Nanobody designs against phosphoribosylaminoimidazole-succinocarboxamide synthase 1

Target sequence: MTTRRKKIYEGKAKILYEGPEPGTLIQYFKDDATAFNAQKKAILEGKGVINNRISEYIMTRLNGIGVQNHFIRRLNLREQLIKEVEIVPLEVVVRNIAAGSIATRLGLTEGQPLPRSIIEFYYKDDKLGDPMVTEEHITAFNWAATQEIDDMMAMALRVNDYLSGLFAGVGITLVDFKVEFGRVYEGDFSRVILADEISPDSCRLWDTVTNEKLDKDRFRRDLGNVIESYTEVARRLGIMKEMPTVIQGGVH

Starting nanobody (VHH): DVQLVESGGGLVQPGGSLRLSCAYSGSTSGLTNVDWYRQAPGKERELVAGILLTGVIYADSTNYADSVKGRFTISRDSAKNTVYLQMNSLKPEDTAVYYCNALEPDEEYLYEYWGQGTQVTVSS

The two are predicted to dock like this:
């Protein structure tokens, strides 16, 4: 027996296919890694499998504390069933410690604690390189309404509080993370919910004692051991157990 | 274009063992993973175990439902285009039709291939 589901959208690390029921999609997790507006590319075998499990773990728990999101369930190693949403064309970043673009933009030292958690908005447009935008830009161009911005900010800060505690409990510092939002419609009303994923691809995660990077910065900076580090995050969260890592190829 | 054929089902006593086989054939170079599902009478089809077909073994190339961890082992023989499910310490709750499933992502579609299923009955 064969079924087929039409591809709706292909992103850098994920593909969206038609879901089995109206109002659902299948989110397929690729092994593709990209950085610097797609100028750096690689295939990191197994990345999608690890991120699928990490995002399932986090999104499930966020639903349990009232942070609504598109995750319904994990289907297998590479697929999730998700709610279909109208994507808000923004990336919402919460920063706790100076790293990445905030450090270069504001002349901060990497690792410097910020005075408080800072929310930044970026407009999703690959041709423009996802530029940083203000709330004035967002409302003036009607990318989101004022109430939607307030809701996204409130949810992003709740995610930040939850993730900071979750990771601190396993010896990991949450430096920053990116989330995306989508609209869902129920009759005459709409609301924003979390979309996309939360994983080492979308967070900066440092070992609290050593400051070792356990996230996509290892790919960005050619530090090696990217998959090993993503696996370590999953292991510390208790969602992956240690497995034999011996590669079998006969007698060598 | 891709065909999956399950075999190795049957009747077994509690505590016994069976090995299921899923042979995949046709245009199989695009397949990314193979999963075993099962469906007991009156229940929804559920994932049992999965394995990646691509790459070398690294972190978590296999996946298991909690109810079968430690008892079931999924493996592959790429030379024979076959995925195995070794089922040990079988329980009456493992009684179901077992289905093999494979995925093929394409430029326009995600293709899902299913076998016809093989019956496993665990009964004293």
């Amino acid at each position: 027996m064969t079924t087929r589901r039409k591809k709706i959208y292909e992103g850098k690390a994920k593909i969206l296919y038609e879901g089995p029921e109206p109002g659902t999609l299948i989110q397929y997790f690729k092994d593709d890694a990209t950085a610097f507006n797609a100028q750096k590319k690689a295939i990191l075998e197994g990345k999608g499998v690890i991120n699928n499990r990490i995002s399932e773990y986090i999104m499930t728990r966020l639903n349990g504390i009232g942070v609504q999101n598109h995750f319904i369930r994990r289907l297998n190693l590479r697929e999730q069933l998700i709610k279909e949403v109208e994507i808000v064309p923004l990336e919402v970043v919460v920063r706790n410690i100076a790293a990445g673009s905030i450090a270069t933009r504001l002349g901060l030292t990497e690792g410097q604690p910020l005075p408080r958690s800072i929310i930044e908005f970026y407009y999703k447009d690959d041709k423009l390189g996802d530029p940083m935008v203000t709330e004035e830009h967002i409302t003036a161009f009607n990318w989101a309404a004022t109430q939607e911005i307030d809701d996204m900010m409130a949810m992003a800060l709740r995610v930040n509080d939850y993730l900071s505690g979750l990771f601190a409990g396993v010896g990991i510092t949450l430096v920053d993370f990116k989330v995306e939002f989508g609209r869902v419609y129920e009759g005459d009303f709409s609301r924003v919910i979390l979309a996309d994923e939360i994983s080492p691809d979308s967070c900066r995660l440092w070992d609290t004692v050593t400051n070792e990077k356990l996230d996509k910065d290892r790919f960005r900076r050619d530090l090696g051991n990217v998959i090993e580090s993503y696996t370590e995050v999953a292991r510390r969260l208790g969602i992956m157990k240690e497995m034999p890592t011996v590669i079998q190829g006969g007698v060598h | 274009d891709v065909q999956l054929v399950e075999s190795g089902g049957g009747l077994v006593q509690p505590g016994g063992s069976l090995r299921l086989s899923c042979a995949y054939s046709g245009s199989t170079s695009g397949l990314t993973n193979v999963d075993w599902y099962r469906q007991a009478p009156g229940k929804e089809r559920e994932l049992v175990a999965g394995i990646l077909l691509t790459g070398v073994i690294y972190a978590d190339s296999t996946n298991y439902a909690d109810s079968v961890k430690g008892r079931f082992t999924i493996s592959r023989d790429s030379a024979k285009n076959t995925v195995y499910l070794q089922m040990n310490s079988l329980k009456p709750e493992d009684t179901a039709v077992y289905y093999c499933n494979a995925l093929e992502p394409d430029e326009e579609y995600l293709y899902e291939y299913w076998g016809q299923g093989t019956q496993v009955t665990v009964s004293s």

The site combined the target's N-terminal segment, M1 to K7, with a patch around Y17 and L75 to E79 and a largely helical surface including V49, R53 and T231. Binder CDR3 and the adjoining W114 paired backbone to backbone with the N-terminal segment, while CDR2 lay against target E45, G46, V49 and L77.

Numbering is sequential along each chain rather than by an antibody scheme. All structures and effects on binding came from computation, not experiment.

1. Predicted binding, given I57→T/E107→N/Y109→W, dropped below that of the starting design. Binder N107 kept the backbone hydrogen bond to target K7, and W109 covered target R4, R5 and K6 as the tyrosine had. Position 57 lost only a glancing contact with target I247, and binder E108 gained a salt bridge to target K6. These contacts did not explain the drop, and the start remained the running best.

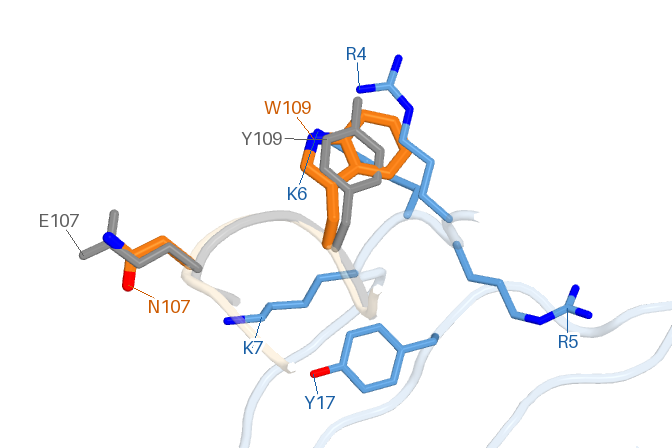
Y109→W and E107→N beside target R4 to K7, with old side chains in gray, new ones in orange and target residues in blue. Here and below, any dashes link polar atoms that lie close in one sampled model; the discussion ignores those that don't recur across predictions.

2. Our model estimated that T32→R/L52→F/Y109→R greatly diminished binding. It could not place this binder reliably, so only the old contacts were informative: T32 had grazed target Y28, L52 had rested on target V49 and L77, and Y109 had covered target R4 to K6. An arginine facing that basic stretch might be repelled, but this design did not separate the three mutations.

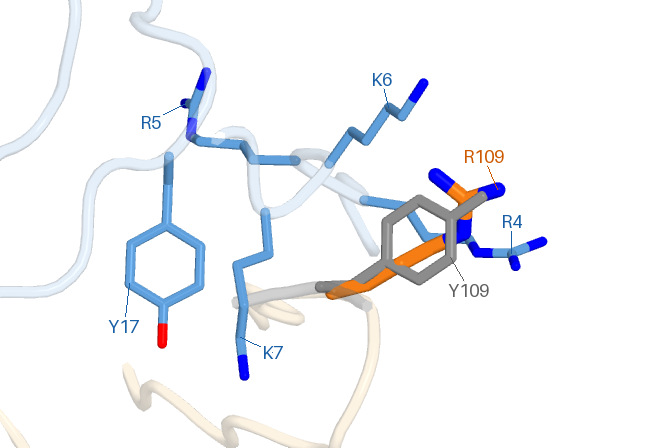
Y109→R beside target R4, R5, K6 and K7.

3. L52→F alone yielded a binder expected to grip the target far less firmly than the running best. Again no trustworthy complex emerged. The space against target V49 and L77 probably suited a branched leucine better than a larger, rigid ring. This mutation could by itself account for design 2, leaving the effects of its two arginines unknown.

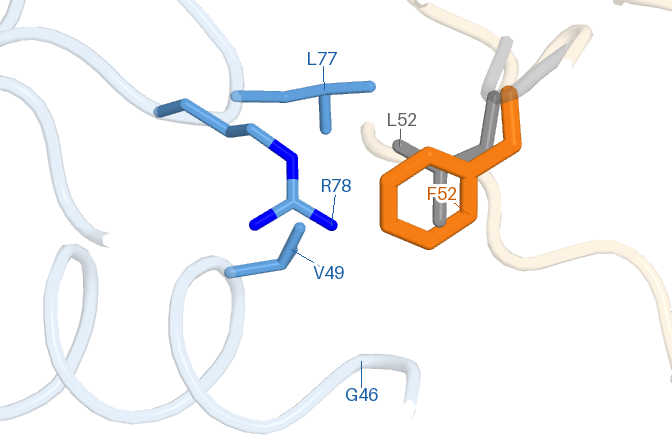
L52→F among target G46, V49, L77 and R78.

4. Relative to the running best, Y113→T weakened the modelled association with the target. The CDR3 tyrosine had lain against target T2, to which the threonine hydrogen-bonded instead. Binder Y58 and Y111 picked up contacts with target I227 and T2, respectively. The ring's broad surface was apparently worth more than a hydrogen bond that water could also supply, and Y113 was retained.

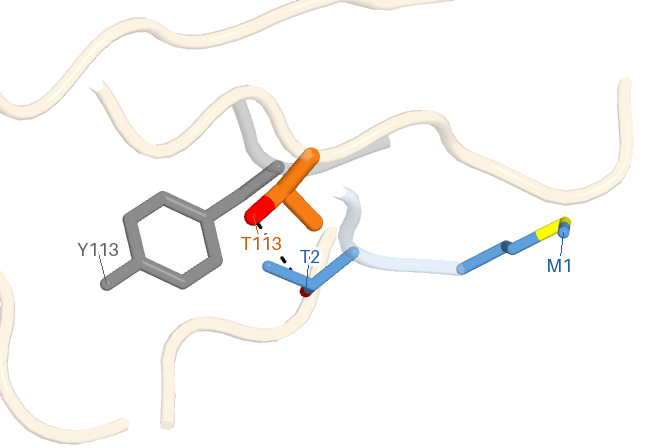
Y113→T next to target M1 and T2.

5. Grafting T54→R/I57→L/Y58→G onto the running best improved its predicted grip on the target. In CDR2, I57 had only skimmed target I247, whereas L57 settled on target G46, V49 and I50. Position 58 gave up its packing against target E45 and G46, R54 found no consistent partner, and binder P105 gained contact with target Y28. A flexible glycine may have let the leucine reach the hydrophobic patch, although no mutation was tested alone. All three were carried forward.

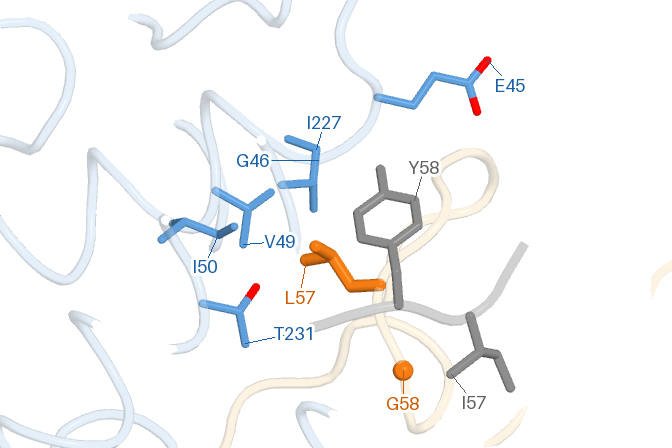
I57→L and Y58→G near target E45, G46, V49 and I50, with the old binder laid onto the new pose.

6. Computed binding, given D35→H/Y111→V, stayed about level. In CDR1, H35 pressed against target N76 and L77, which the aspartate had hardly reached, and in CDR3, V111 kept the tyrosine's contact with target R4. Binder D60 and L110 gained packing, but L52 lost target L77 and L57 lost target G46 and V49. The gains and losses may have cancelled, and neither mutation was kept.

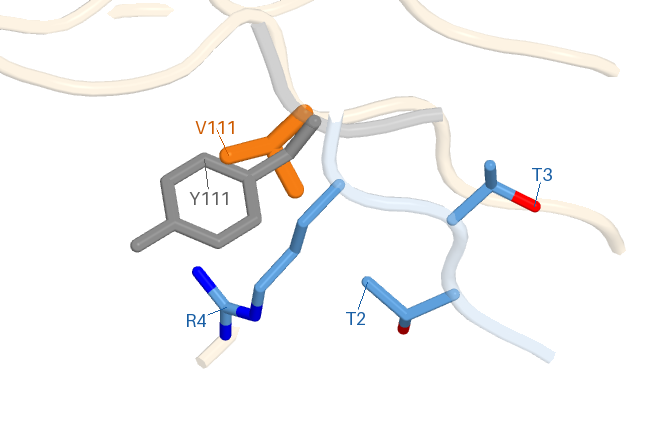
Y111→V alongside target T2, T3 and R4.

7. Our model estimated that N33→D boosted binding. The CDR1 asparagine had only brushed target L77 and R78; the aspartate packed against both and formed a salt bridge with R78. Because the two side chains are nearly the same size, the added negative charge was the likely cause. Elsewhere, binder R54 gained a salt bridge to target E45, L103 reached target Y28 and E112 added a hydrogen bond to target T3, while L52 left target L77. D33 joined the running best.

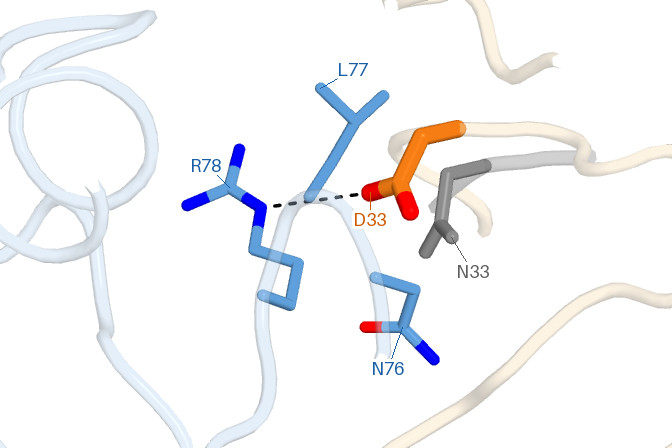
N33→D beside target N76, L77 and R78.

8. D33→S/P105→V/Y111→R yielded a binder predicted to hold the target much less firmly than the running best. S33 lost both the packing and the salt bridge at target R78, while V105 still met target Y28 as the proline had. R111 replaced a ring lying on target R4 with a positive charge close to it. Lost attraction and added repulsion plausibly both contributed, in unknown shares.

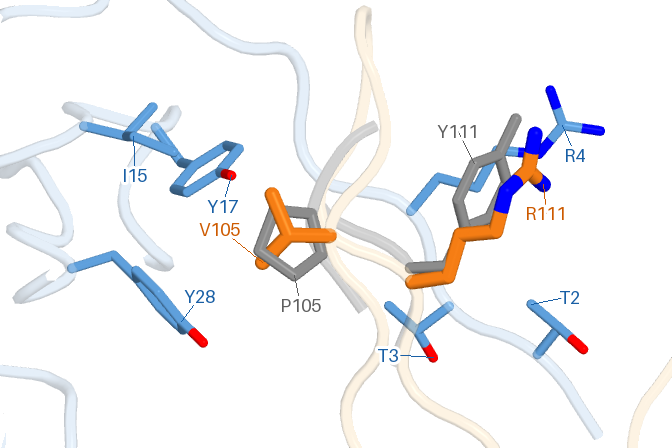
P105→V and Y111→R with target R4, I15, Y17 and Y28.

9. Relative to the running best, T32→Y/D33→N/R54→N weakened the computed association. Binder Y32, like the threonine, stayed at the fringe of target R78. Restoring N33 removed the salt bridge to that arginine, and N54 made a neutral hydrogen bond to target E45 in place of a second salt bridge. The result agreed with design 7 on the value of D33, but did not establish how much R54 mattered.

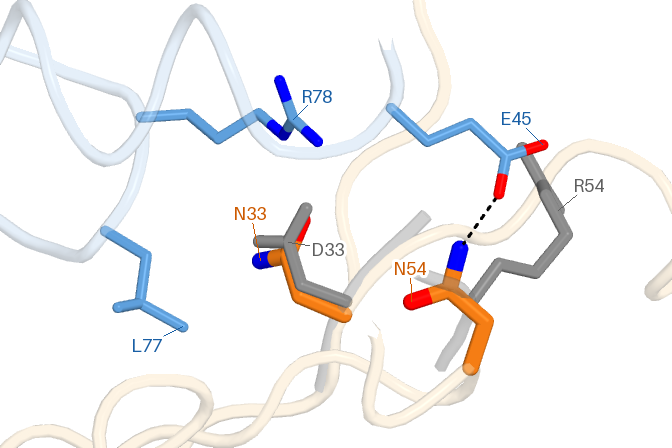
D33→N and R54→N with target E45, L77 and R78.

10. Grafting D33→V/E107→W onto the running best sharply loosened its modelled grip, leaving no dependable binding geometry. Valine could not replace the charge that D33 offered target R78. Binder E107 had bonded to target K7 through its backbone, which tryptophan could in principle also do, though added bulk or lost negative charge near that basic stretch may have hurt.

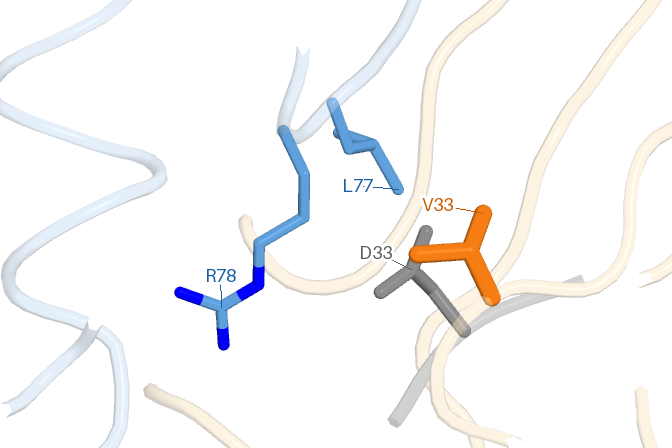
D33→V next to target L77 and R78.

11. Predicted binding, given G50→E/G55→A, fell steeply, and the binder's placement became uncertain. In CDR2, G50 had sat just within reach of target L77, and the G55 backbone had hydrogen-bonded to target E45. Glutamate may have crowded a charge against the leucine, or alanine may have disfavored a backbone shape available to glycine. Both glycines stayed.

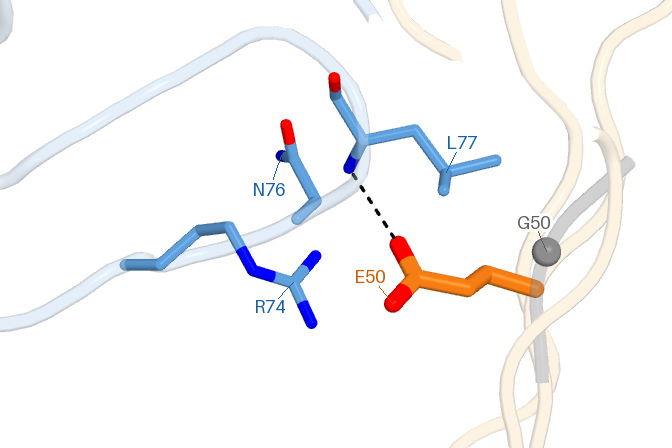
G50→E near target R74, N76 and L77.

12. Our model estimated that L103→A/D106→H enhanced binding. In CDR3, A103 gave up the leucine's contacts with target Y28 and E79, H106 preserved the backbone hydrogen bond to target K7, and Y111 gained packing on target T2. The contacts offered no clear explanation, though a smaller residue at 103 might have let the loop settle more comfortably. Both mutations entered the running best.

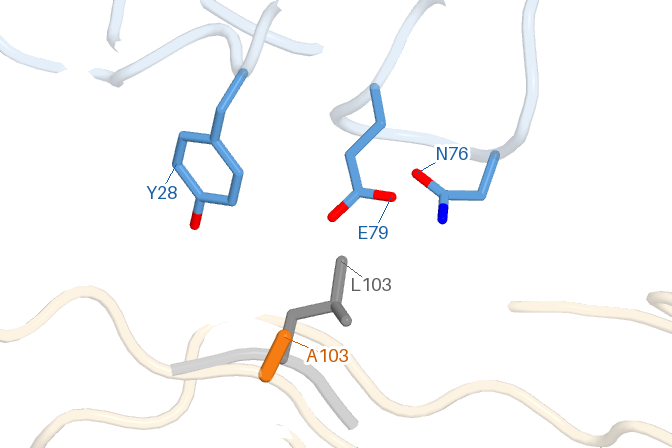
L103→A with target Y28, N76 and E79.

13. P105→I/E112→N yielded a binder with a far weaker expected hold than the running best. I105 kept contact with target Y28 but traded target I15 for Y17. N112 retained backbone pairing with target T3, yet lost the glutamate's additional hydrogen bond there, along with its packing and salt bridge at target R5. Removing a negative charge near target E79 evidently did not compensate. Binder D33 also lost its salt bridge, and G55 and H106 their backbone hydrogen bonds, suggesting a disturbance across all three loops despite a few new contacts.

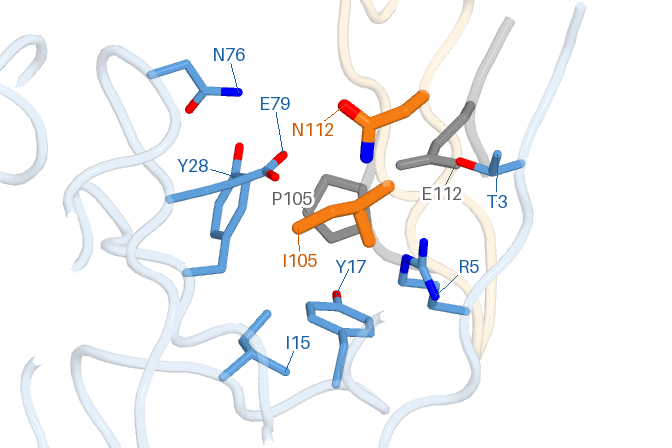
E112→N and P105→I with target T3, R5, I15, Y17, Y28 and E79.

14. Relative to the running best, T32→F/L57→Q/E108→W greatly weakened the predicted association. Binder F32 remained peripheral, and W108 kept its backbone pairing with target K7. Q57, however, left target G46, V49 and I50 and merely grazed target I247 and Q248. The binder shifted, with D60 losing target M240 and K241 and P105 losing target I15. A polar glutamine probably suited the hydrophobic patch poorly, although the other mutations could have contributed.

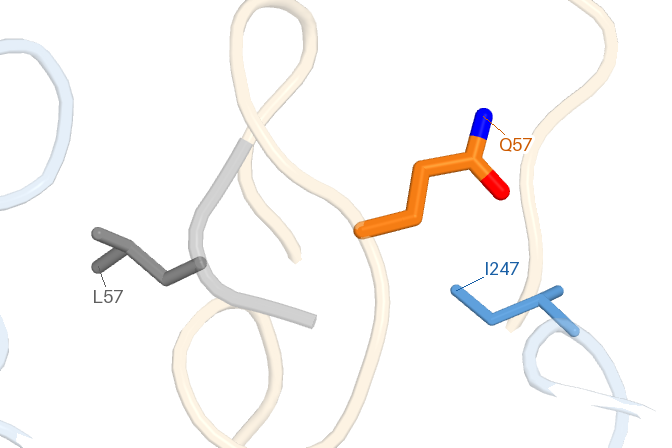
L57→Q near target I247, with the old binder laid onto the new pose.

Design 12 was the best overall, carrying N33→D/T54→R/I57→L/Y58→G/L103→A/D106→H. It was predicted to bind far better than the start, and its interface was modelled with confidence.

Final sequence: DVQLVESGGGLVQPGGSLRLSCAYSGSTSGLTDVDWYRQAPGKERELVAGILLRGVLGADSTNYADSVKGRFTISRDSAKNTVYLQMNSLKPEDTAVYYCNAAEPHEEYLYEYWGQGTQVTVSS

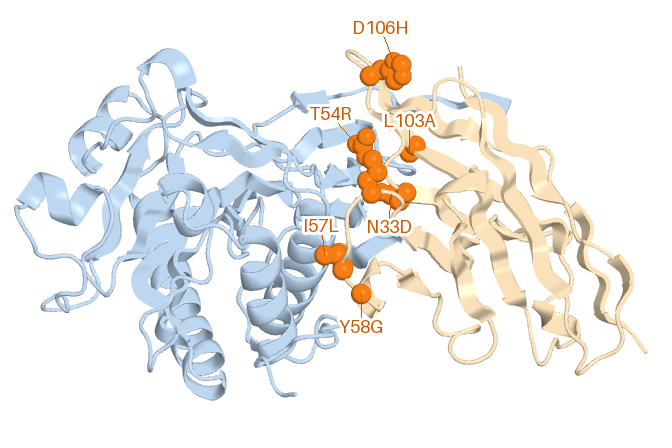
The final complex, with the target in pale blue, the binder in pale orange and side chains that differ from the start as orange spheres.

The predictions favored a binder whose residues 106 to 114 ran along target M1 to K7, held by backbone hydrogen bonds. Side chains still appeared to matter there: the best design had an acidic E112 against target R5, tyrosines at 109, 111 and 113, and P105 just upstream on target I15 and Y28. Outside CDR3, they favored an aspartate at 33 facing target R78, leucines at 52 and 57 around target V49, and glycines at 50, 55 and 58, with framework D60 reaching target M240 and K241. The evidence was cleanest for binder D33, L52 and Y113, each tested by a single mutation.

The predictions argued against phenylalanine at binder position 52, threonine at 113 and a neutral residue at 33. Less certainly, because these mutations came in groups, they also argued against arginines facing the target's basic N-terminal stretch, a polar residue at 57, loss of the charge at 112, and side chains added at 50 or 55.